# Substitutions in a nanobody against a Bifidobacterium DUF5680 protein

The target was a DUF5680 domain-containing protein from an unclassified Bifidobacterium.

Target sequence: MISTSLSSFLVSAKAATYAAEKPVTFEPAFPGSHEFRFAKDNLHYRDIYYGSLHFAGQEIVEDESRAMWSMVYSGGILSNSTNPDNKNRDGNATEIYRFLKLALRKVSSDAPYRGPASFEAGEYRYTNRYIGDISDFSGEETIYAGSLPVYHLHYSGGSLQ

Starting nanobody, numbered sequentially like the target: QVQLVESGGGSVQAGGSLRLSCAASGTTSSLYTMGWFRQAPGKEREGVAALVRDSGVTYYADSVKGRFTVSLDNAKNTVYLQMNSLKPEDTALYYCAADEDWWLGYLDPVFYGYWGQGTQVTVSA

All structures and binding effects described here were computed rather than measured, and they may be mistaken.

## 1. Y59F in CDR2

In silico, Y59F left affinity for the target about the same, and the starting nanobody remained the working design. The binder's Tyr59 had rested against the target's His34, and phenylalanine did likewise, suggesting that the ring mattered more than its hydroxyl. Among several shifts elsewhere, the binder's Tyr32 replaced its Ser55 as the hydrogen-bond partner of target Thr25.

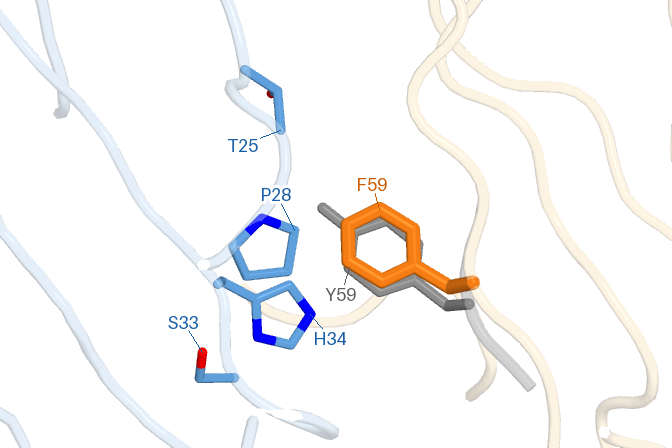
Y59F near target Thr25, Pro28, Ser33 and His34, with the old side chain in gray, the new one in orange and target residues in blue. Throughout, dashed lines are the polar contacts of just the one model drawn; the text counts only contacts that most of the models share.

## 2. W102Y in CDR3

Relative to the working design, W102Y was predicted to strongly disfavor complex formation, and it was dropped. The binder's Trp102 had lain against target Tyr18, Pro23, Phe36 and Lys101 and hydrogen-bonded to the backbone of Ala20.

Tyrosine gained a hydrogen bond to target Tyr49 but lost the Ala20 bond and the packing against Lys101, while the binder's neighboring Trp103 lost contact with target Thr94. A single ring probably filled this largely aromatic site less well than the broad indole.

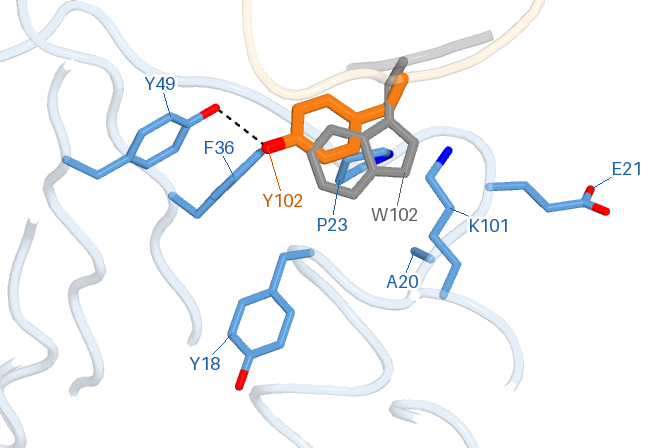
W102Y among target Tyr18, Ala20, Pro23, Phe36, Tyr49 and Lys101.

## 3. S30Y in CDR1

With S30Y, the nanobody was expected to bind much as before, and the working design stayed unchanged. The binder's Ser30 had hydrogen-bonded through its backbone to target Lys22, whereas tyrosine only grazed that residue. The bond apparently contributed little, and the larger side chain found no new surface to cover.

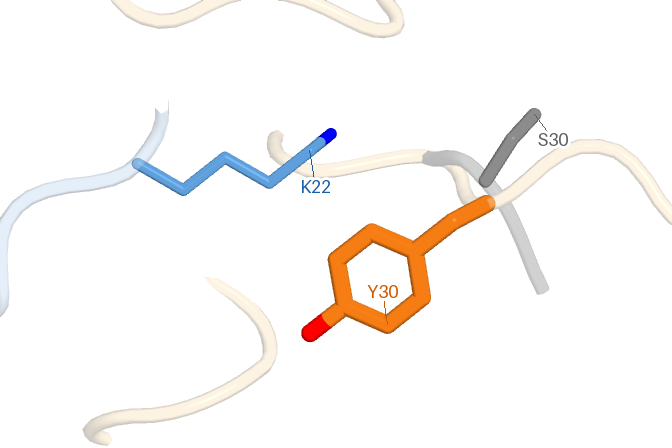
S30Y beside target Lys22.

## 4. Y59T in CDR2

Carrying Y59T, the binder was predicted to underperform the working design, so tyrosine stayed. Threonine made no lasting contact with the target, giving up the packing on His34 that both aromatic residues had provided. Its short side chain probably could not span the gap. Farther away, the binder's Phe111 also lost contact with target Leu53 and Thr94.

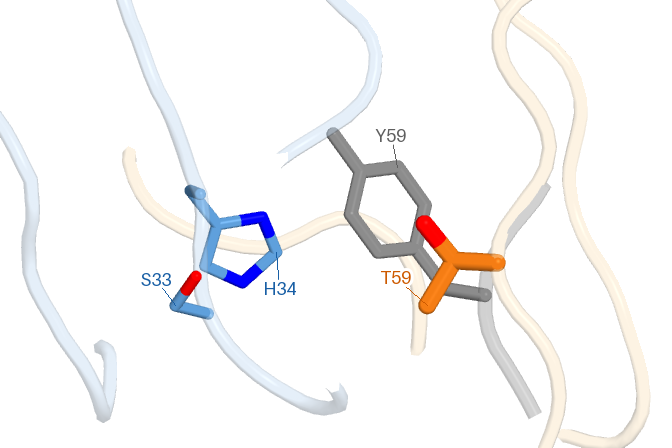
Y59T near target Ser33 and His34.

## 5. V110F in CDR3

The V110F variant was a weaker predicted binder than the working design and was set aside. The binder's Val110 had only brushed target Leu53, Ala93 and Thr94. Phenylalanine packed against Leu53 and Asp90 and formed a backbone hydrogen bond to Thr94, while the binder's Asp108 gained a bond to target Ser52.

However, the binder's adjacent Phe111 lost its contact with Leu53. The added ring may have competed with its neighbor, and the carboxylate of Asp90 would have been a poor partner for a hydrophobic group.

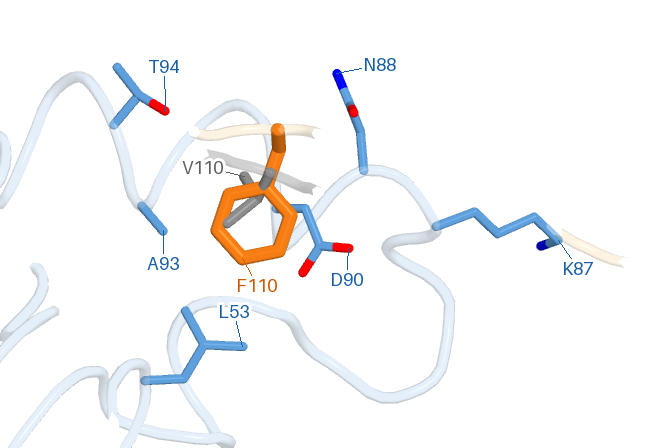
V110F near target Leu53, Asp90, Ala93 and Thr94.

## 6. L104P in CDR3

In silico, L104P raised affinity, and this variant became the working design. The binder's Leu104 had packed against target Tyr49, Ser52, Phe55 and Tyr97, with a backbone hydrogen bond to Tyr49. Proline preserved all of this except the contact with Phe55.

The surrounding loop adjusted. The binder's Trp102 exchanged its bond to target Ala20 for a backbone-to-backbone bond with Glu21, and its Asp108 bonded to target Ser52, which its Phe111 no longer touched. The binder's Asp101 also approached the like-charged target Glu21. Because proline restricts backbone rotation, a plausible explanation was that it held CDR3 in a shape suited to the site.

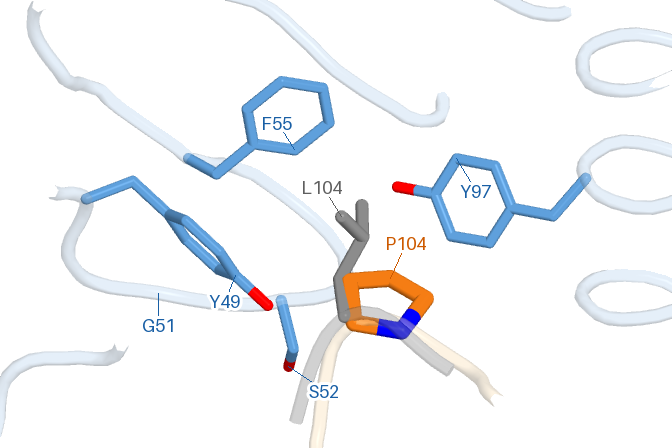
L104P among target Tyr49, Gly51, Ser52, Phe55 and Tyr97.

## 7. S30T in CDR1

Relative to the working design, S30T seemed to leave modelled complex formation unaffected, and serine was retained. Threonine kept the hydrogen bond to target Lys22, as was reasonable for a bond made by the binder's main chain. Together with the tyrosine variant, this suggested a tolerant position.

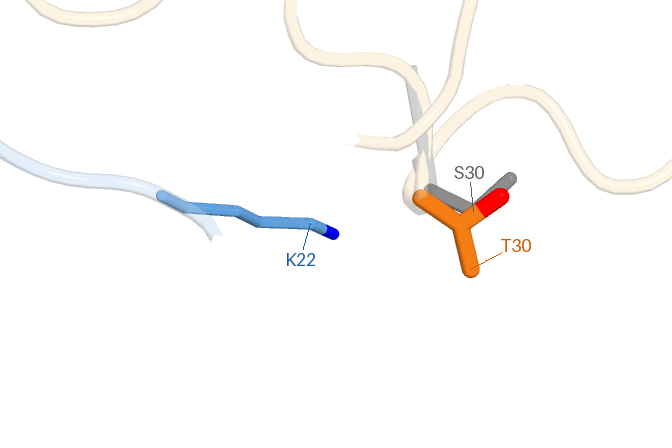
S30T beside target Lys22.

## 8. V52S in CDR2

V52S made the nanobody bind far worse in the prediction and was not kept. The binder's Val52 had packed against target Thr25, which serine scarcely reached. A new backbone hydrogen bond from the binder's Glu100 to target Lys22 did not compensate. Valine's branched hydrocarbon probably suited the methyl group of Thr25 and may also have supported CDR2, since the lost contact alone seemed small for so large an effect.

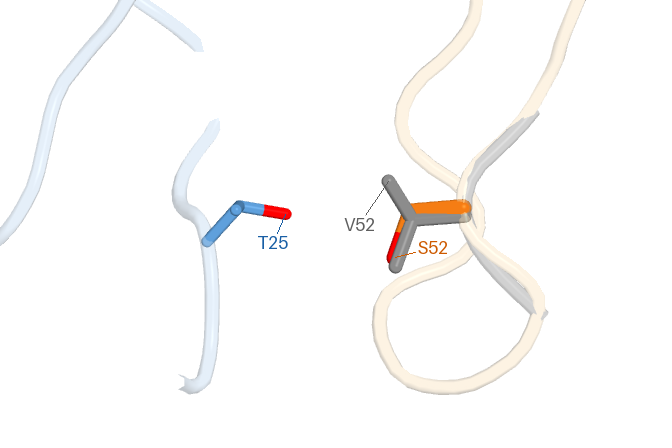
V52S beside target Thr25.

## 9. Y32W in CDR1

With Y32W included, the binder was expected to fall behind the working design, which therefore kept tyrosine. Both rings lay against target Lys22 and Pro23, but only the binder's Tyr32 hydrogen-bonded to the Pro23 backbone. Tryptophan also cost the binder its Val52 contact with target Thr25 and its Trp102 bond with target Glu21. The site appeared to prefer a compact ring with a hydroxyl at its tip.

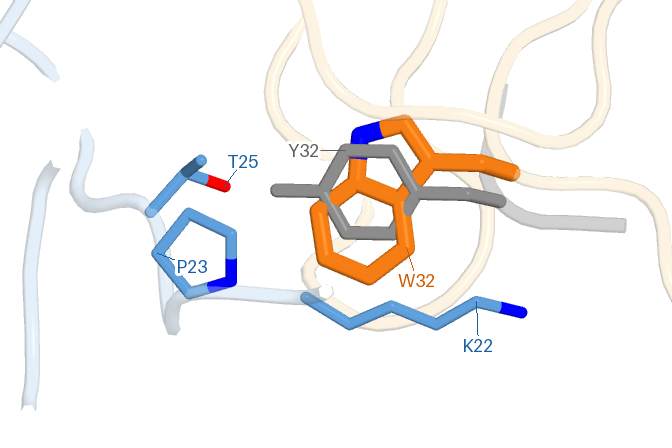
Y32W near target Lys22, Pro23 and Thr25.

## 10. Y59L in CDR2 with D101R and F111I in CDR3

The variant combining Y59L, D101R and F111I was a far weaker predicted binder and was discarded. It could not be placed reliably on the target, so its new contacts were unknown.

In the working design, Tyr59 had met target His34, Asp101 had sat near target Glu21, and Phe111 had covered target Leu53, Thr94 and Tyr97. Arginine could in principle have relieved the charge repulsion, but aromatic rings were removed at the same time, and the loss could not be assigned to any one substitution.

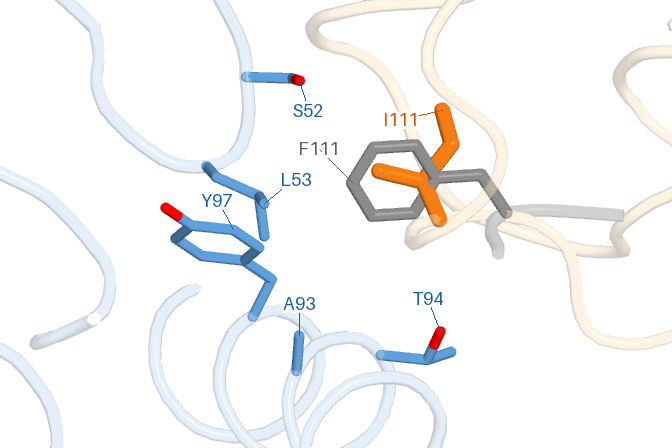
The F111I site with target Ser52, Leu53, Ala93, Thr94 and Tyr97.

## 11. F111Q in CDR3

In silico, F111Q sharply lowered affinity, and phenylalanine was retained. Again no dependable binding arrangement emerged, this time after a single substitution. A flexible, polar glutamine was presumably a poor replacement for the binder's ring against target Leu53, Thr94 and Tyr97. Loss of that ring might therefore have contributed to the previous step's result as well.

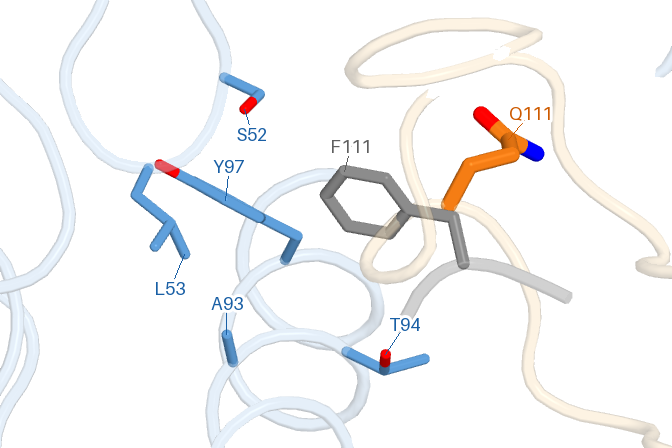
The F111Q site with target Ser52, Leu53, Ala93, Thr94 and Tyr97.

## 12. S55T and Y59F in CDR2 with P104L in CDR3

Relative to the working design, S55T, Y59F and P104L together were predicted to disfavor complex formation, and none was adopted. The binder's Ser55 had hydrogen-bonded to target Thr25, whereas threonine only skimmed Val24 and Thr25. The binder's Phe59 maintained the contact with target His34, and its Leu104 again reached target Phe55.

Earlier single substitutions had found Y59F neutral and proline preferable to leucine. The reversion was thus a likely contributor, while the effect of S55T remained unresolved.

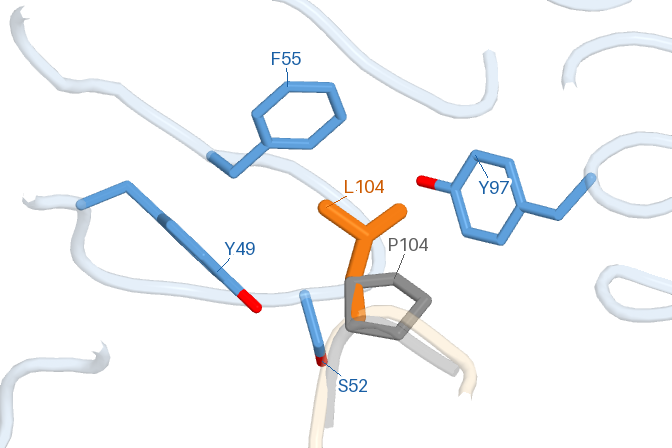
P104L among target Tyr49, Ser52, Phe55 and Tyr97.

## 13. P104I in CDR3

P104I made the nanobody a much poorer binder by prediction, so proline stayed. Isoleucine retained proline's contacts and added target Phe55, but the binder's Val52 lost contact with target Thr25 and its Phe111 with target Leu53. Both leucine and isoleucine had now reached Phe55 and fared worse than proline, which supported the inference that loop geometry mattered more here than additional hydrophobic contact.

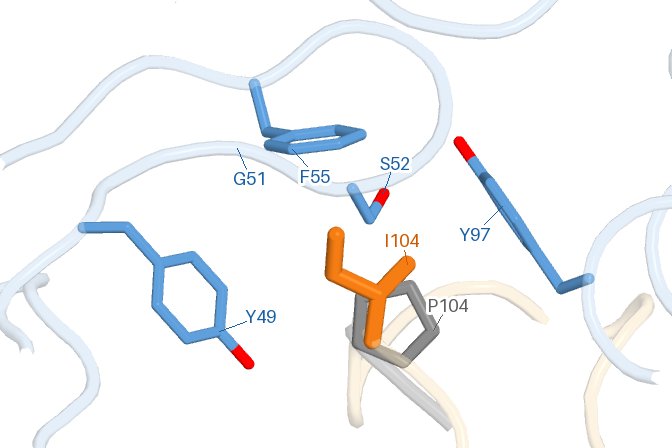
P104I among target Tyr49, Gly51, Ser52, Phe55 and Tyr97.

## 14. W102Y in the Pro104 background

With W102Y included, the binder was expected to trail the working design by a wide margin, and tryptophan was kept. Tyrosine again hydrogen-bonded to target Tyr49, but it gave up packing on Tyr18 and Lys101 and the backbone bond with Glu21. The binder's Pro104 also lost its own bond to Tyr49. A large penalty in both backgrounds pointed to a real preference for the indole in the models.

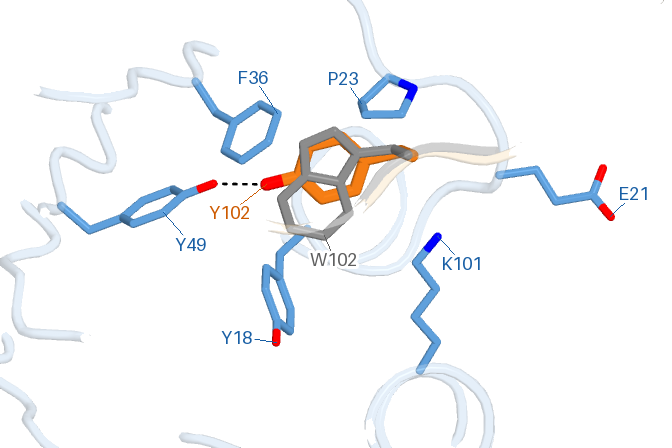
W102Y among target Tyr18, Glu21, Pro23, Phe36, Tyr49 and Lys101.

## 15. V110L in CDR3

The V110L variant was a weaker predicted binder than the working design and was not carried forward. The binder's Val110 had by now settled against target Ala93, whereas leucine lay against Asp90. The binder's Asp108 lost its bond to target Ser52, and its Phe111 again lost Leu53. As with phenylalanine, a larger hydrophobic group seemed to meet an acidic residue while disturbing its neighbor.

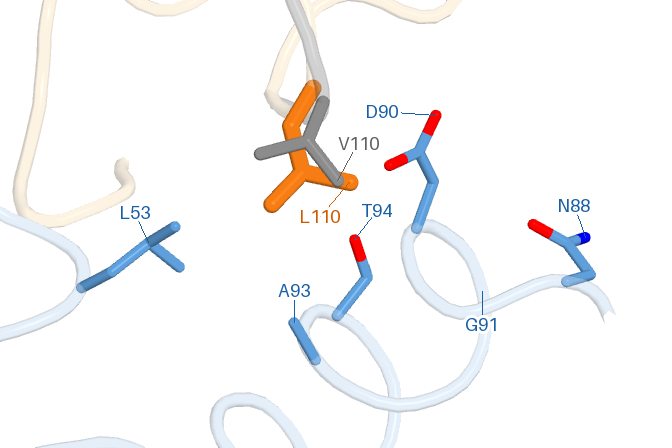
V110L near target Leu53, Asp90, Ala93 and Thr94.

## 16. D54N in CDR2

In silico, D54N raised affinity, and it joined L104P in the working design. The binder's Asp54 had made no persistent target contact. Asparagine hydrogen-bonded to the backbone of target Lys22 and Pro23 and packed against Val24.

The likely reason was that an amide can donate hydrogen bonds to backbone carbonyls, which a charged carboxylate of similar size cannot. Elsewhere, the binder's Glu100 replaced its Ser30 in bonding to target Lys22, and its Trp102 lost packing on target Lys101.

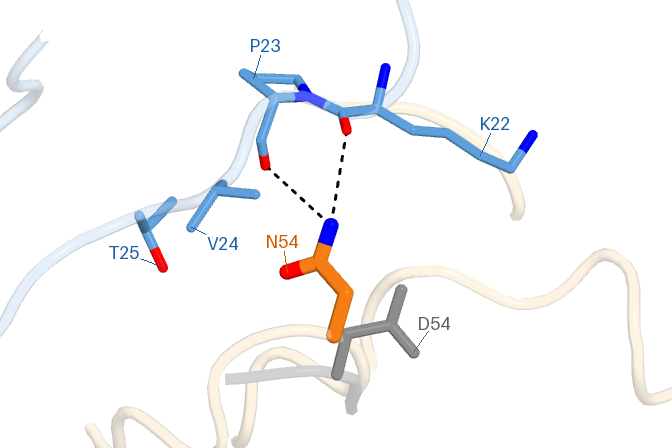
D54N beside target Lys22, Pro23, Val24 and Thr25.

## 17. S55N in CDR2

Relative to the working design, S55N seemed to disfavor modelled complex formation, and serine remained. Asparagine kept the hydrogen bond to target Thr25 and added a bond to its backbone, while the bond to target Lys22 passed from the binder's Glu100 back to its Ser30. These contacts did not explain the decline, although the tight CDR2 turn may simply have suited a smaller residue.

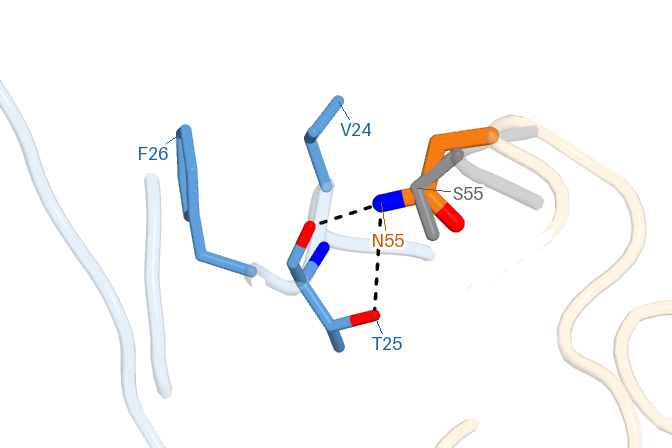
S55N beside target Val24, Thr25 and Phe26.

## 18. T33S in CDR1 with E100D and D108K in CDR3

Together, T33S, E100D and D108K made the nanobody bind better in the prediction, and all were kept. Neither threonine nor serine at binder position 33 touched the target consistently. The binder's Asp100 preserved the backbone bond to target Lys22, while its Lys108 gave up aspartate's bond to target Ser52 and made only glancing contact.

The binder's Ser30 regained its bond to Lys22, and its Phe111 again packed against Ser52. These modest shifts offered no clear explanation, and no single substitution could be credited.

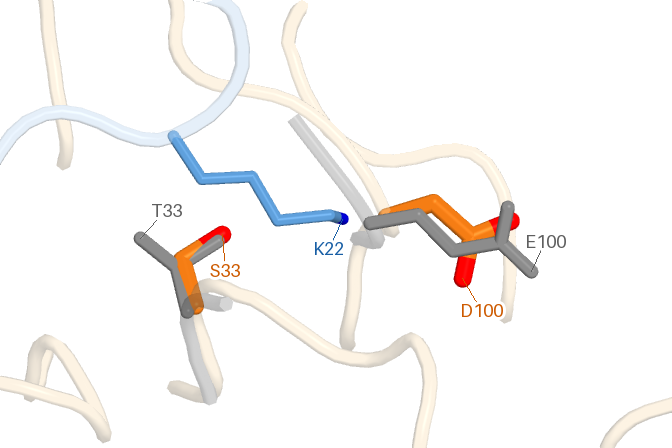
E100D and T33S with target Lys22.

## What the target wants from a binder

The best design carried T33S, D54N, E100D, L104P and D108K. It had a confidently modelled interface and was predicted to bind far better than the starting nanobody.

Final sequence: QVQLVESGGGSVQAGGSLRLSCAASGTTSSLYSMGWFRQAPGKEREGVAALVRNSGVTYYADSVKGRFTVSLDNAKNTVYLQMNSLKPEDTALYYCAADDDWWPGYLKPVFYGYWGQGTQVTVSA

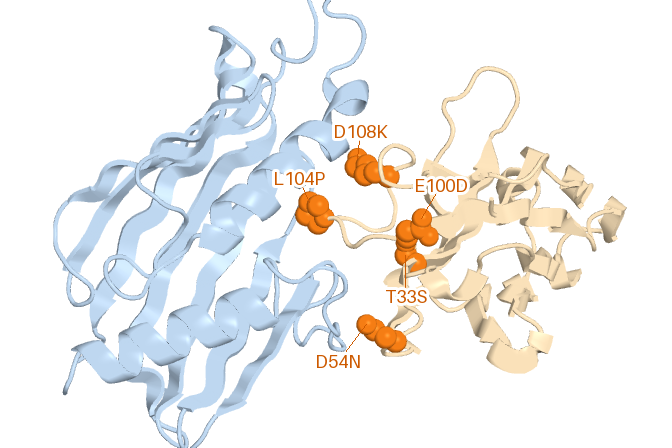
The final complex, with the target in pale blue, the binder in pale orange and side chains that differ from the start as orange spheres.

The predictions favored an aromatic CDR3, with Trp102 against target Tyr18, Pro23, Phe36 and Lys101, and Phe111 against target Ser52, Leu53, Thr94 and Tyr97. The binder's Trp103 lay along the target helix from Thr94 to Lys101, although it was never varied. Proline was preferred at binder position 104, and a small valine at 110.

Along the target loop from Lys22 to Thr25, the models favored a binder offering tyrosine at 32, a hydrophobic valine at 52, a hydrogen-bond-donating asparagine at 54 and a small serine at 55. Binder position 59 was best served by an aromatic ring against target His34, with or without a hydroxyl, while position 30 was permissive.

The predictions argued against shrinking or removing the rings at binder positions 59, 102 and 111, replacing Val52 with a small polar residue, and enlarging positions 32, 55 or 110. Extra contacts alone were an unreliable guide, as at positions 55, 104 and 110, where variants that gained them were predicted to bind less well.